Minibinder design against the TcaA NTF2-like domain-containing protein

The site on this Staphylococcaceae protein, the TcaA NTF2-like domain-containing protein, poses a mixed chemical problem. Nonpolar and aromatic side chains run from its N-terminal loop across a helix to a neighboring strand, with charged groups nearby. A binder has to cover the nonpolar surface without leaving polar groups stranded away from water. All structures and outcomes here are computed, with effects on binding estimated from modelled interfaces and not measured.

Target sequence: MKFNEGTINDYLKSINDIELGAKSFMKDYTKDLNKSYKKSDYKFIVKYIESNSDLSKYIRSTVKSKKKKQYRRPKFESVNYQDGNVNVTLKKENQNKDSIKSKYVLKYYKADEGYTIQSHEDIKNFTNNNKEDIL

Starting binder: QSPFDFDLSGYSIDELRRLKIDLKAFKKQNIAKARRRTKSPKELAKIIAFLNGFERDVNDALDDAIRRKQ

Predicted complex (target, then binder):
Amino acid sequence: MKFNEGTINDYLKSINDIELGAKSFMKDYTKDLNKSYKKSDYKFIVKYIESNSDLSKYIRSTVKSKKKKQYRRPKFESVNYQDGNVNVTLKKENQNKDSIKSKYVLKYYKADEGYTIQSHEDIKNFTNNNKEDIL
Amino acid sequence: QSPFDFDLSGYSIDELRRLKIDLKAFKKQNIAKARRRTKSPKELAKIIAFLNGFERDVNDALDDAIRRKQ
């Protein structure tokens, strides 16, 4: 084995592919999250969220109690792989054009090239219309 | 966990130990190149952090391979 620029480029490509996959994962999650709210059914998003997490408990409750919550396609601000995790910062906008910045930590599973959401933080940047209803 | 699988299955322990030396020299060379070519301190710091992560991941794979052969 010989270390060269190709070795570094292969390592970098793997990181870039993981980060692109994380974007696709979060887009799919957002669509199925909307479906879960519309149908009041957590089953549509169970595959995205780390089992038995605080986030899973919170979203299960929210899905049962909230109606007609709908987010538009997320706009990504940053996606950074680090040590088996992907840190995602994005903006979510609802139908009323209220927006919120959200940070997610994803765990990457190399064997199946898959992800789970480990944690979610909403950062305060609200319009007056939606400060109690963020997620 | 490394985002890339390095194939180390054909090397003897002595070859793996040599690769650890070569890895350190390779990182040093690339840091020196980055210092000459990169004007932005912020970009230089990003390149160095990337090279440190690369060296760590490869070195860990080399150590694991040596351990399996002992």
């Amino acid at each position: 084995m010989k270390f060269n620029e190709g070795t570094i480029n292969d390592y970098l490509k793997s990181i870039n592919d993981i980060e692109l996959g994380a974007k696709s994962f979060m887009k799919d999650y957002t669509k199925d999250l909307n479906k879960s709210y519309k149908k009041s059914d957590y089953k549509f998003i169970v595959k995205y969220i780390e089992s038995n997490s605080d986030l899973s408990k919170y979203i299960r409750s929210t899905v049962k109690s909230k109606k007609k919550k709908q987010y538009r396609r997320p706009k990504f601000e940053s996606v950074n792989y680090q040590d088996g995790n992907v840190n995602v910062t994005l903006k979510k906008e609802n139908q009323n054009k209220d927006s919120i910045k959200s940070k997610y930590v994803l765990k990457y599973y190399k064997a199946d090239e898959g992800y789970t959401i480990q944690s979610h933080e909403d950062i305060k940047n609200f319009t007056n219309n939606n400060k109690e209803d963020i997620l | 966990q490394s985002p890339f699988d390095f194939d180390l299955s054909g090397y003897s322990i002595d070859e793996l130990r040599r690769l650890k030396i070569d890895l350190k020299a390779f990182k040093k060379q690339n840091i020196a190149k980055a210092r000459r070519r990169t004007k932005s301190p912020k970009e230089l710091a990003k390149i160095i952090a990337f090279l440190n992560g690369f060296e760590r991941d490869v070195n860990d794979a080399l150590d694991d391979a040596i351990r399996r052969k002992q």

The binder meets the target with an N-terminal loop and two helices. Each variant is compared with the template, the best design so far, and its changes are carried forward only where stated. Both chains have a Y11, so that residue is always identified by chain.

Variant 1. N30E with F50I is strongly disfavored by the calculation. In the template, F50 on helix 2 lies against target I8, Y11 and L12, while N30 on helix 1 only grazes target I8. The variant has no reliable placement on the target. Isoleucine may cover the patch less well than a flat ring, but this pair does not separate the two changes.

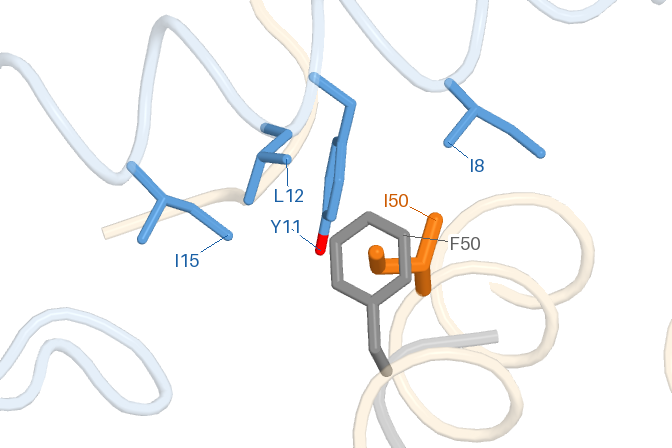
F50I near target I8, Y11, L12 and I15, with the old side chain in gray, the new one in orange and target residues in blue. Dashes in these pictures mark polar contacts in a single prediction; the text goes by what most predictions agree on, which may be fewer bonds.

Variant 2. F26L gives a large predicted loss. From helix 1, F26 contacts target F3, N4 and I8, spanning the junction of the target's loop and helix. With leucine, the binding mode becomes uncertain. Since leucine is also nonpolar, the ring's size and shape probably matter.

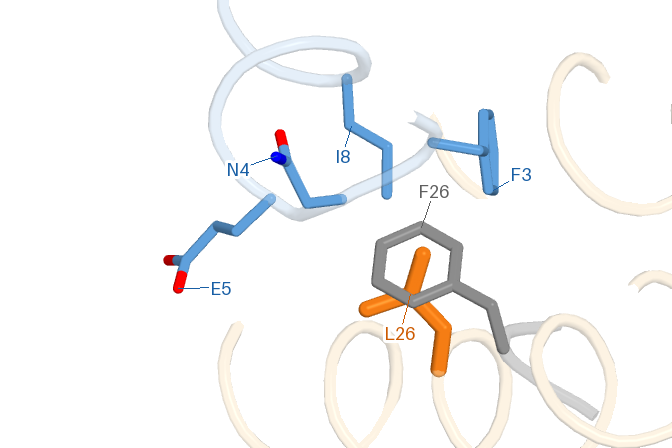
F26L beside target F3, N4, E5 and I8.

Variant 3. S2Y with F50M is expected to be a much weaker binder. In the template, the backbone of loop residue S2 hydrogen-bonds to target K110, and F50 covers part of the target helix. No dependable complex emerges for the variant. Flexible methionine may be a poor substitute for the ring, though the bulky tyrosine could also be responsible.

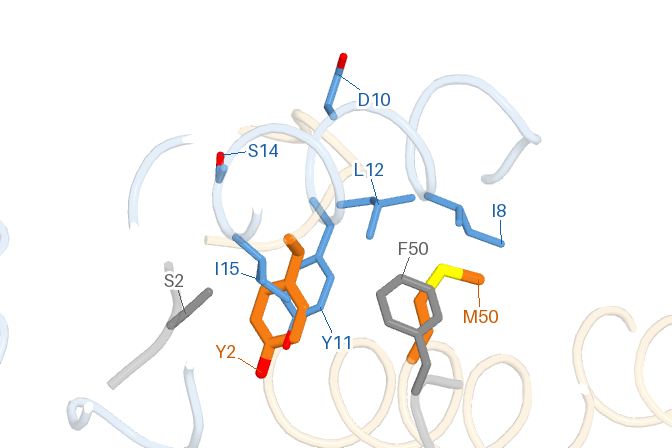
F50M and S2Y, overlaid on the template's pose, with target I8, D10, Y11, L12, S14 and I15.

Variant 4. F4Y with D57Y is computed to be unfavorable. Loop position 4 keeps its contact with target D10 but loses target Y11. On helix 2, Y57 still touches target Y11 but lacks the hydrogen bond that aspartate makes. Binder S2 also loses its bond to target K110, and binder P3 leaves target Y11 and I15, suggesting that the added bulk displaces the loop.

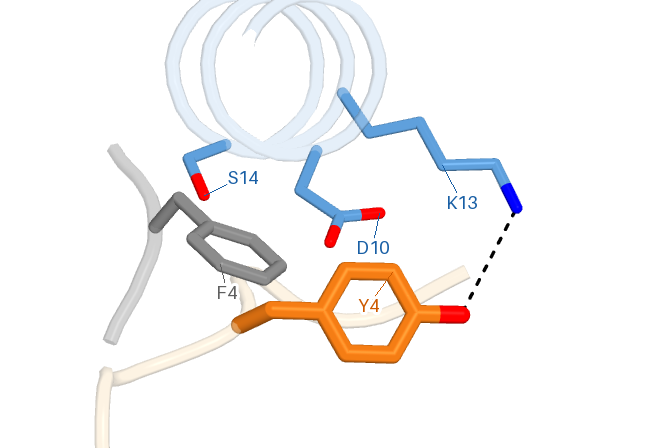
F4Y near target D10, K13 and S14.

Variant 5. D5V with G53M is favored by the calculation and becomes the template. In the loop, valine gives up the salt bridge from D5 to target K110, and binder F4 loses contact with target D10. On helix 2, where glycine only brushes target Y11, methionine reaches target Y81. The new packing, perhaps with a steadier helix once glycine is gone, may outweigh the lost ion pair, although neither change is tested alone.

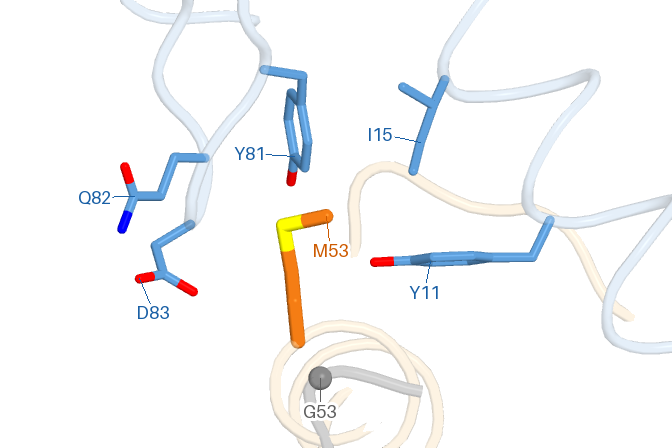
G53M among target Y11, I15, Y81, Q82 and D83.

Variant 6. F6S with L19M brings a large predicted loss. In the template, loop residue F6 rests on target M1 and T7, and L19 of helix 1 on target M1 and F3. The variant cannot be placed with confidence. Both changes alter the nonpolar surface around the target's first residue, and either could disrupt it.

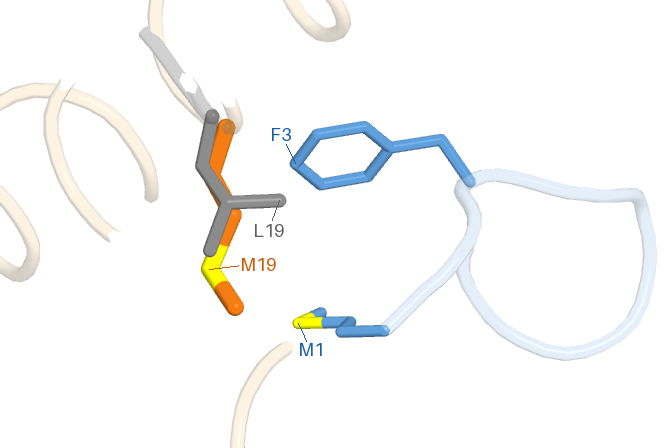
L19M, overlaid on the template's pose, beside target M1 and F3.

Variant 7. L19M with L51K is strongly disfavored. M19 retains target M1 but no longer meets target F3, while position 51 on helix 2 skims target I8 as either residue. The lost ring contact may matter, or lysine may disturb the binder's own helix packing. L19M appears in two large losses, but never by itself.

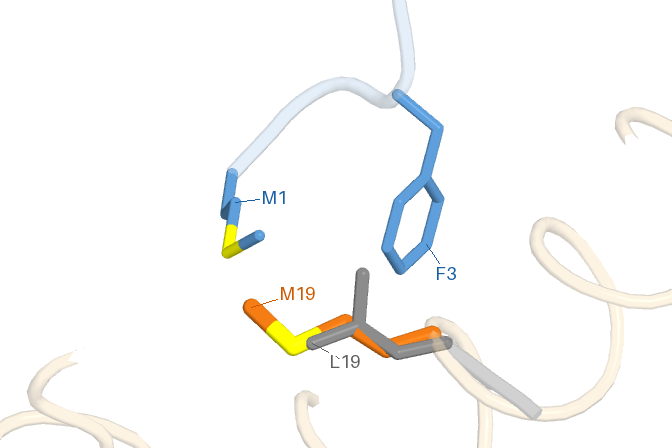
L19M with target M1 and F3.

Variant 8. N30E is a predicted gain and joins the template. Asparagine has a marginal contact with target I8, and glutamate has no persistent one, so the contacts do not explain the gain. Although the template now differs, the result points to F50I as the likelier cause of the loss in variant 1.

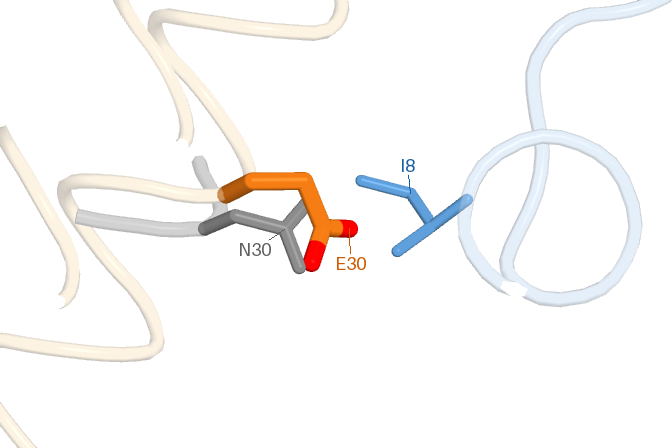
N30E near target I8.

Variant 9. F26L, now on the updated template, is computed to be highly unfavorable. The ring that contacts target F3, N4 and I8 is removed, and again no convincing pose is found. The gains made elsewhere do not compensate for it.

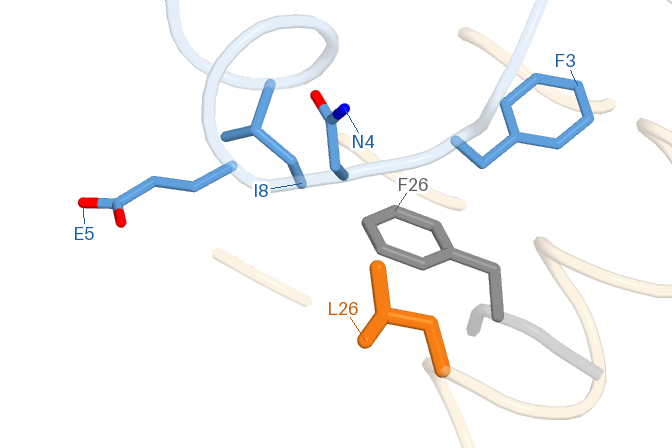
F26L, overlaid on the template's pose, with target F3, N4, E5 and I8.

Variant 10. M53L with V58Q is expected to be a weaker binder. In the template, M53 now lies along target Y81, Q82 and D83, whereas the shorter, branched leucine only grazes target Y11 and D83. Q58 on helix 2 keeps valine's contact with target F3 but brings a polar amide to it. Binder F6 gains target F3, while binder Y11 releases target M1 and binder P3 loses a backbone hydrogen bond to target S14. Reduced reach at 53 and added polarity at 58 are both plausible causes.

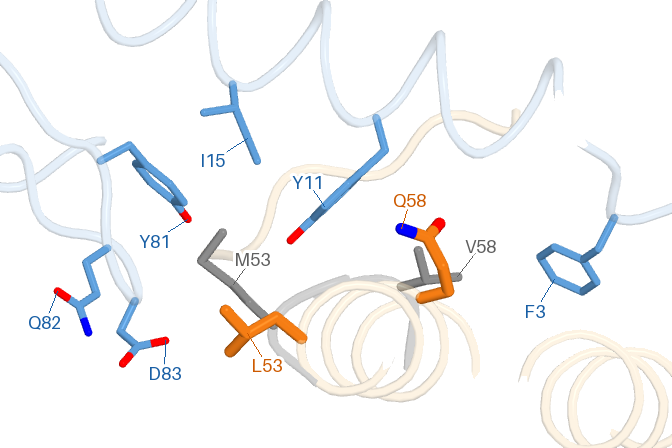
M53L and V58Q with target F3, Y11, Y81, Q82 and D83.

Variant 11. F26V produces a large predicted loss. Valine still touches target F3 but not N4 or I8. Binder D22 also loses target F3, and binder D57 loses its hydrogen bond to target Y81. New contacts from binder P3 and F50 to target I15 do not make up the difference. A small side chain seems unable to span the target's loop and helix.

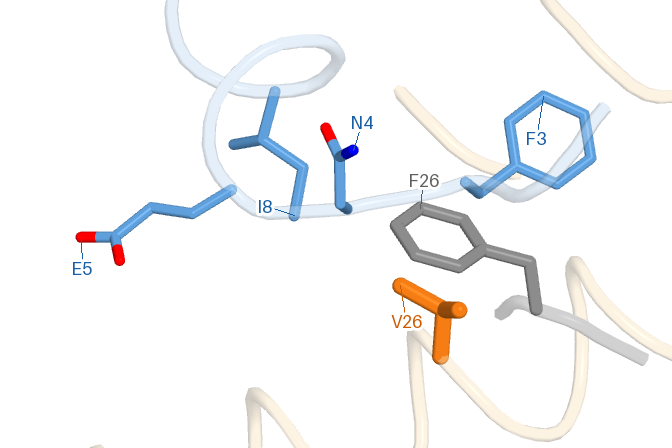
F26V beside target F3, N4, E5 and I8.

Variant 12. Y11E with F26L is strongly disfavored by the calculation. In the template's loop, binder Y11 leans on target M1 and hydrogen-bonds to its backbone. The variant has no well-defined pose. Because F26L alone already causes a large loss, this says little about glutamate at position 11.

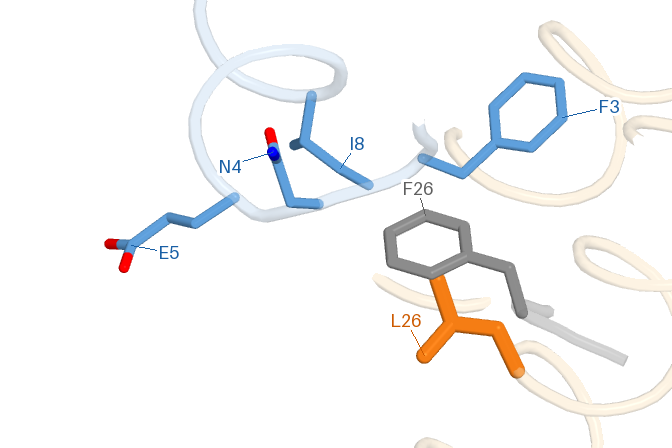
F26L in the template's pose, near target F3, N4, E5 and I8.

Variant 13. S2W with F26T is expected to bind much more weakly. Threonine, like valine, keeps target F3 and loses N4 and I8. Where serine brushes target K110, tryptophan adds only a glancing contact with target Y81. Binder M53 gains target Y11 and I15, but hydrogen bonds to target M1, S14 and Y81 disappear. The resemblance to F26V suggests that position 26 could account for the loss.

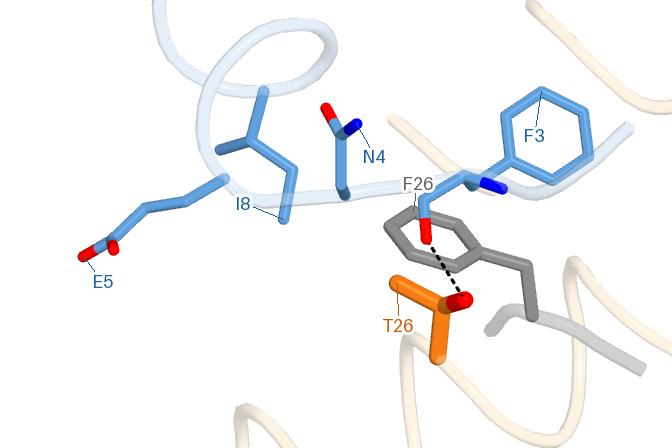
F26T beside target F3, N4, E5 and I8.

Variant 14. F26P with F54L is computed to be very unfavorable. F54 on helix 2 sits against target T7, I8 and Y11, so the pair removes two rings that share target I8. The modelled pose is unreliable. Proline may also distort helix 1, and the effect of F54L cannot be separated.

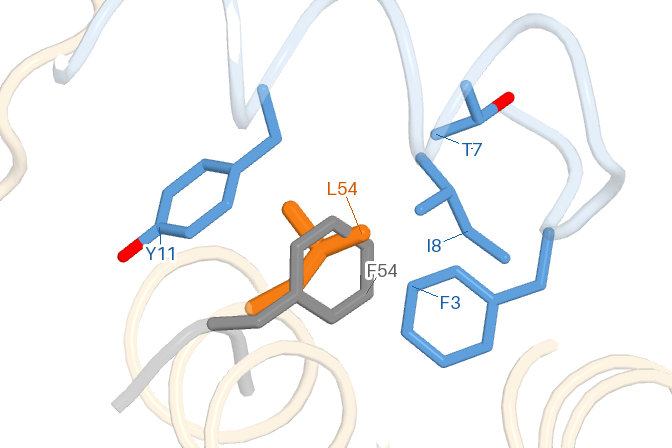
F54L among target F3, T7, I8 and Y11.

Variant 15. F6M gives a large predicted loss. F6 contacts target M1 in the template, and with methionine the binder has no settled position. That modest contact hardly explains so large an effect. The rigid ring may also organize the binder's loop, which would fit the loss with serine in variant 6.

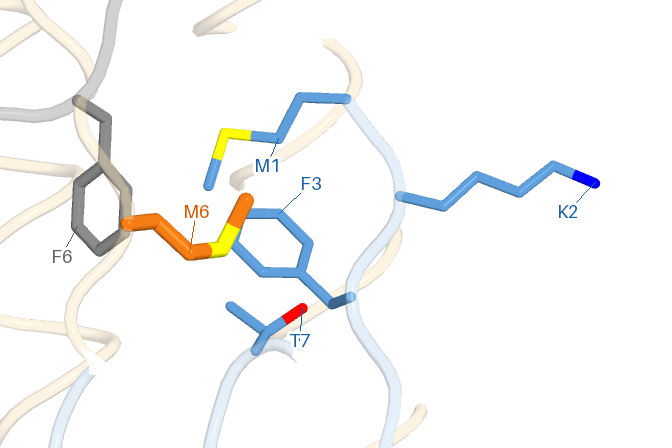
F6M, overlaid on the template's pose, near target M1, K2, F3 and T7.

Variant 16. Y11F with D57F is heavily disfavored. Binder Y11 loses the hydroxyl available for bonding to the backbone of target M1. Replacing D57 removes a negative charge near target D83, but also the group that hydrogen-bonds to target Y11 and Y81. No trustworthy pose results, suggesting that nonpolar bulk cannot replace the polar interactions at one or both positions.

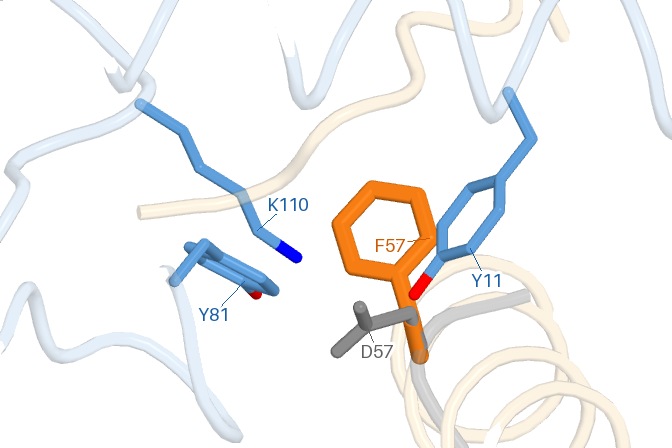
D57F, overlaid on the template's pose, with target Y11, Y81 and K110.

Variant 17. F26N with D57N is a large predicted loss. A small polar amide replaces the ring over target F3 and I8, and a neutral amide replaces the carboxylate that bonds to target Y11 and Y81. The binding mode is uncertain. Given the other results at position 26, D57N need not be the cause.

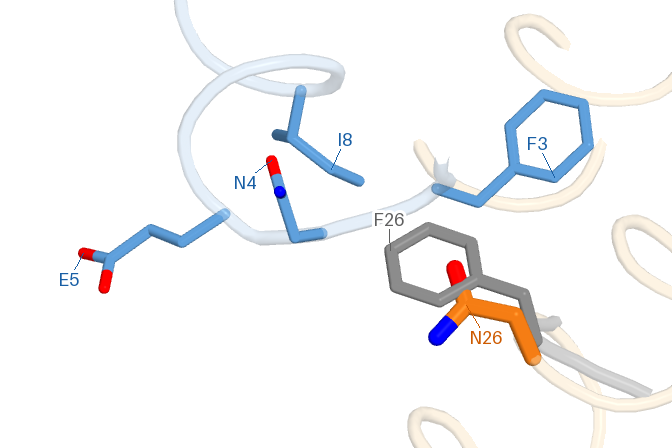
F26N, overlaid on the template's pose, near target F3, N4, E5 and I8.

Variant 18. Q1F with F4S is computed to be favorable, and both changes are kept. Q1 has no lasting contact in the template, whereas F1 lies against target Y11 and S14 and makes a backbone hydrogen bond to target Y81. F4 only skims target K110, so serine, which makes no stable contact, gives up little. The backbone bond to target S14 passes from binder P3 to S2, and target K110 gains packing from binder P3 and a salt bridge from binder D64. The pair appears to reseat the loop with its ring in a more useful place.

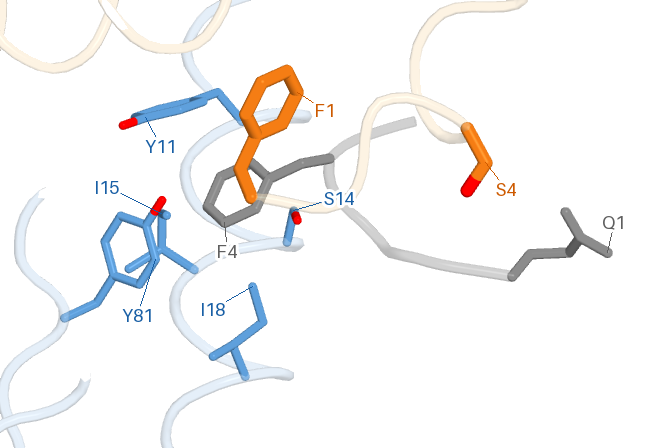
Q1F and F4S with target Y11, S14, I15, I18 and Y81.

The best design is variant 18, which carries Q1F, F4S, D5V, N30E and G53M. Its modelled interface is confident, and it is expected to be a much stronger binder than the starting design.

Final binder: FSPSVFDLSGYSIDELRRLKIDLKAFKKQEIAKARRRTKSPKELAKIIAFLNMFERDVNDALDDAIRRKQ

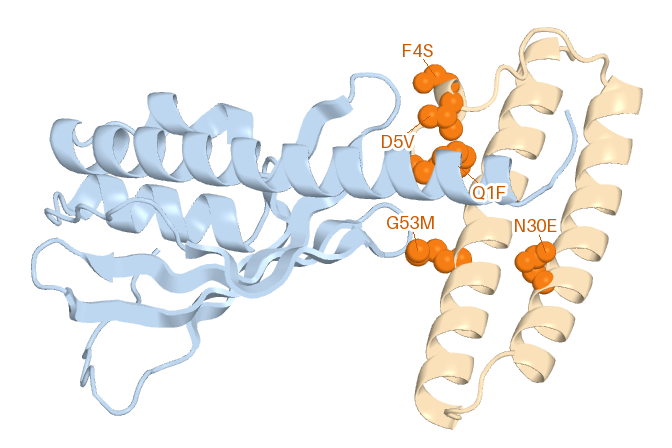
The final complex, with the target in pale blue, the binder in pale orange and side chains that differ from the start as orange spheres.

The predictions favor aromatic cover for the target's N-terminal loop and adjoining helix. The clearest cases are binder F26, over target F3, N4 and I8, and binder F6, against target M1, since single changes at either position bring large losses. Binder F50 and F54 cover target I8 and Y11, and aliphatic L19 and V58 meet target F3, though the evidence for these comes from paired changes.

Around that surface, the favored designs keep hydrogen-bonding side chains: binder Y11 for the backbone of target M1, and binder D57 for target Y11 and Y81. In the final model, binder R56 and D64 pair with target D83 and K110, respectively. A long, flexible side chain at 53 and a ring at 1 each belong to a favorable pair, and glutamate at 30 helps without a steady contact. The predictions argue against replacing the central rings, even with other nonpolar residues, and against trading the hydrogen-bonding groups for aromatic bulk.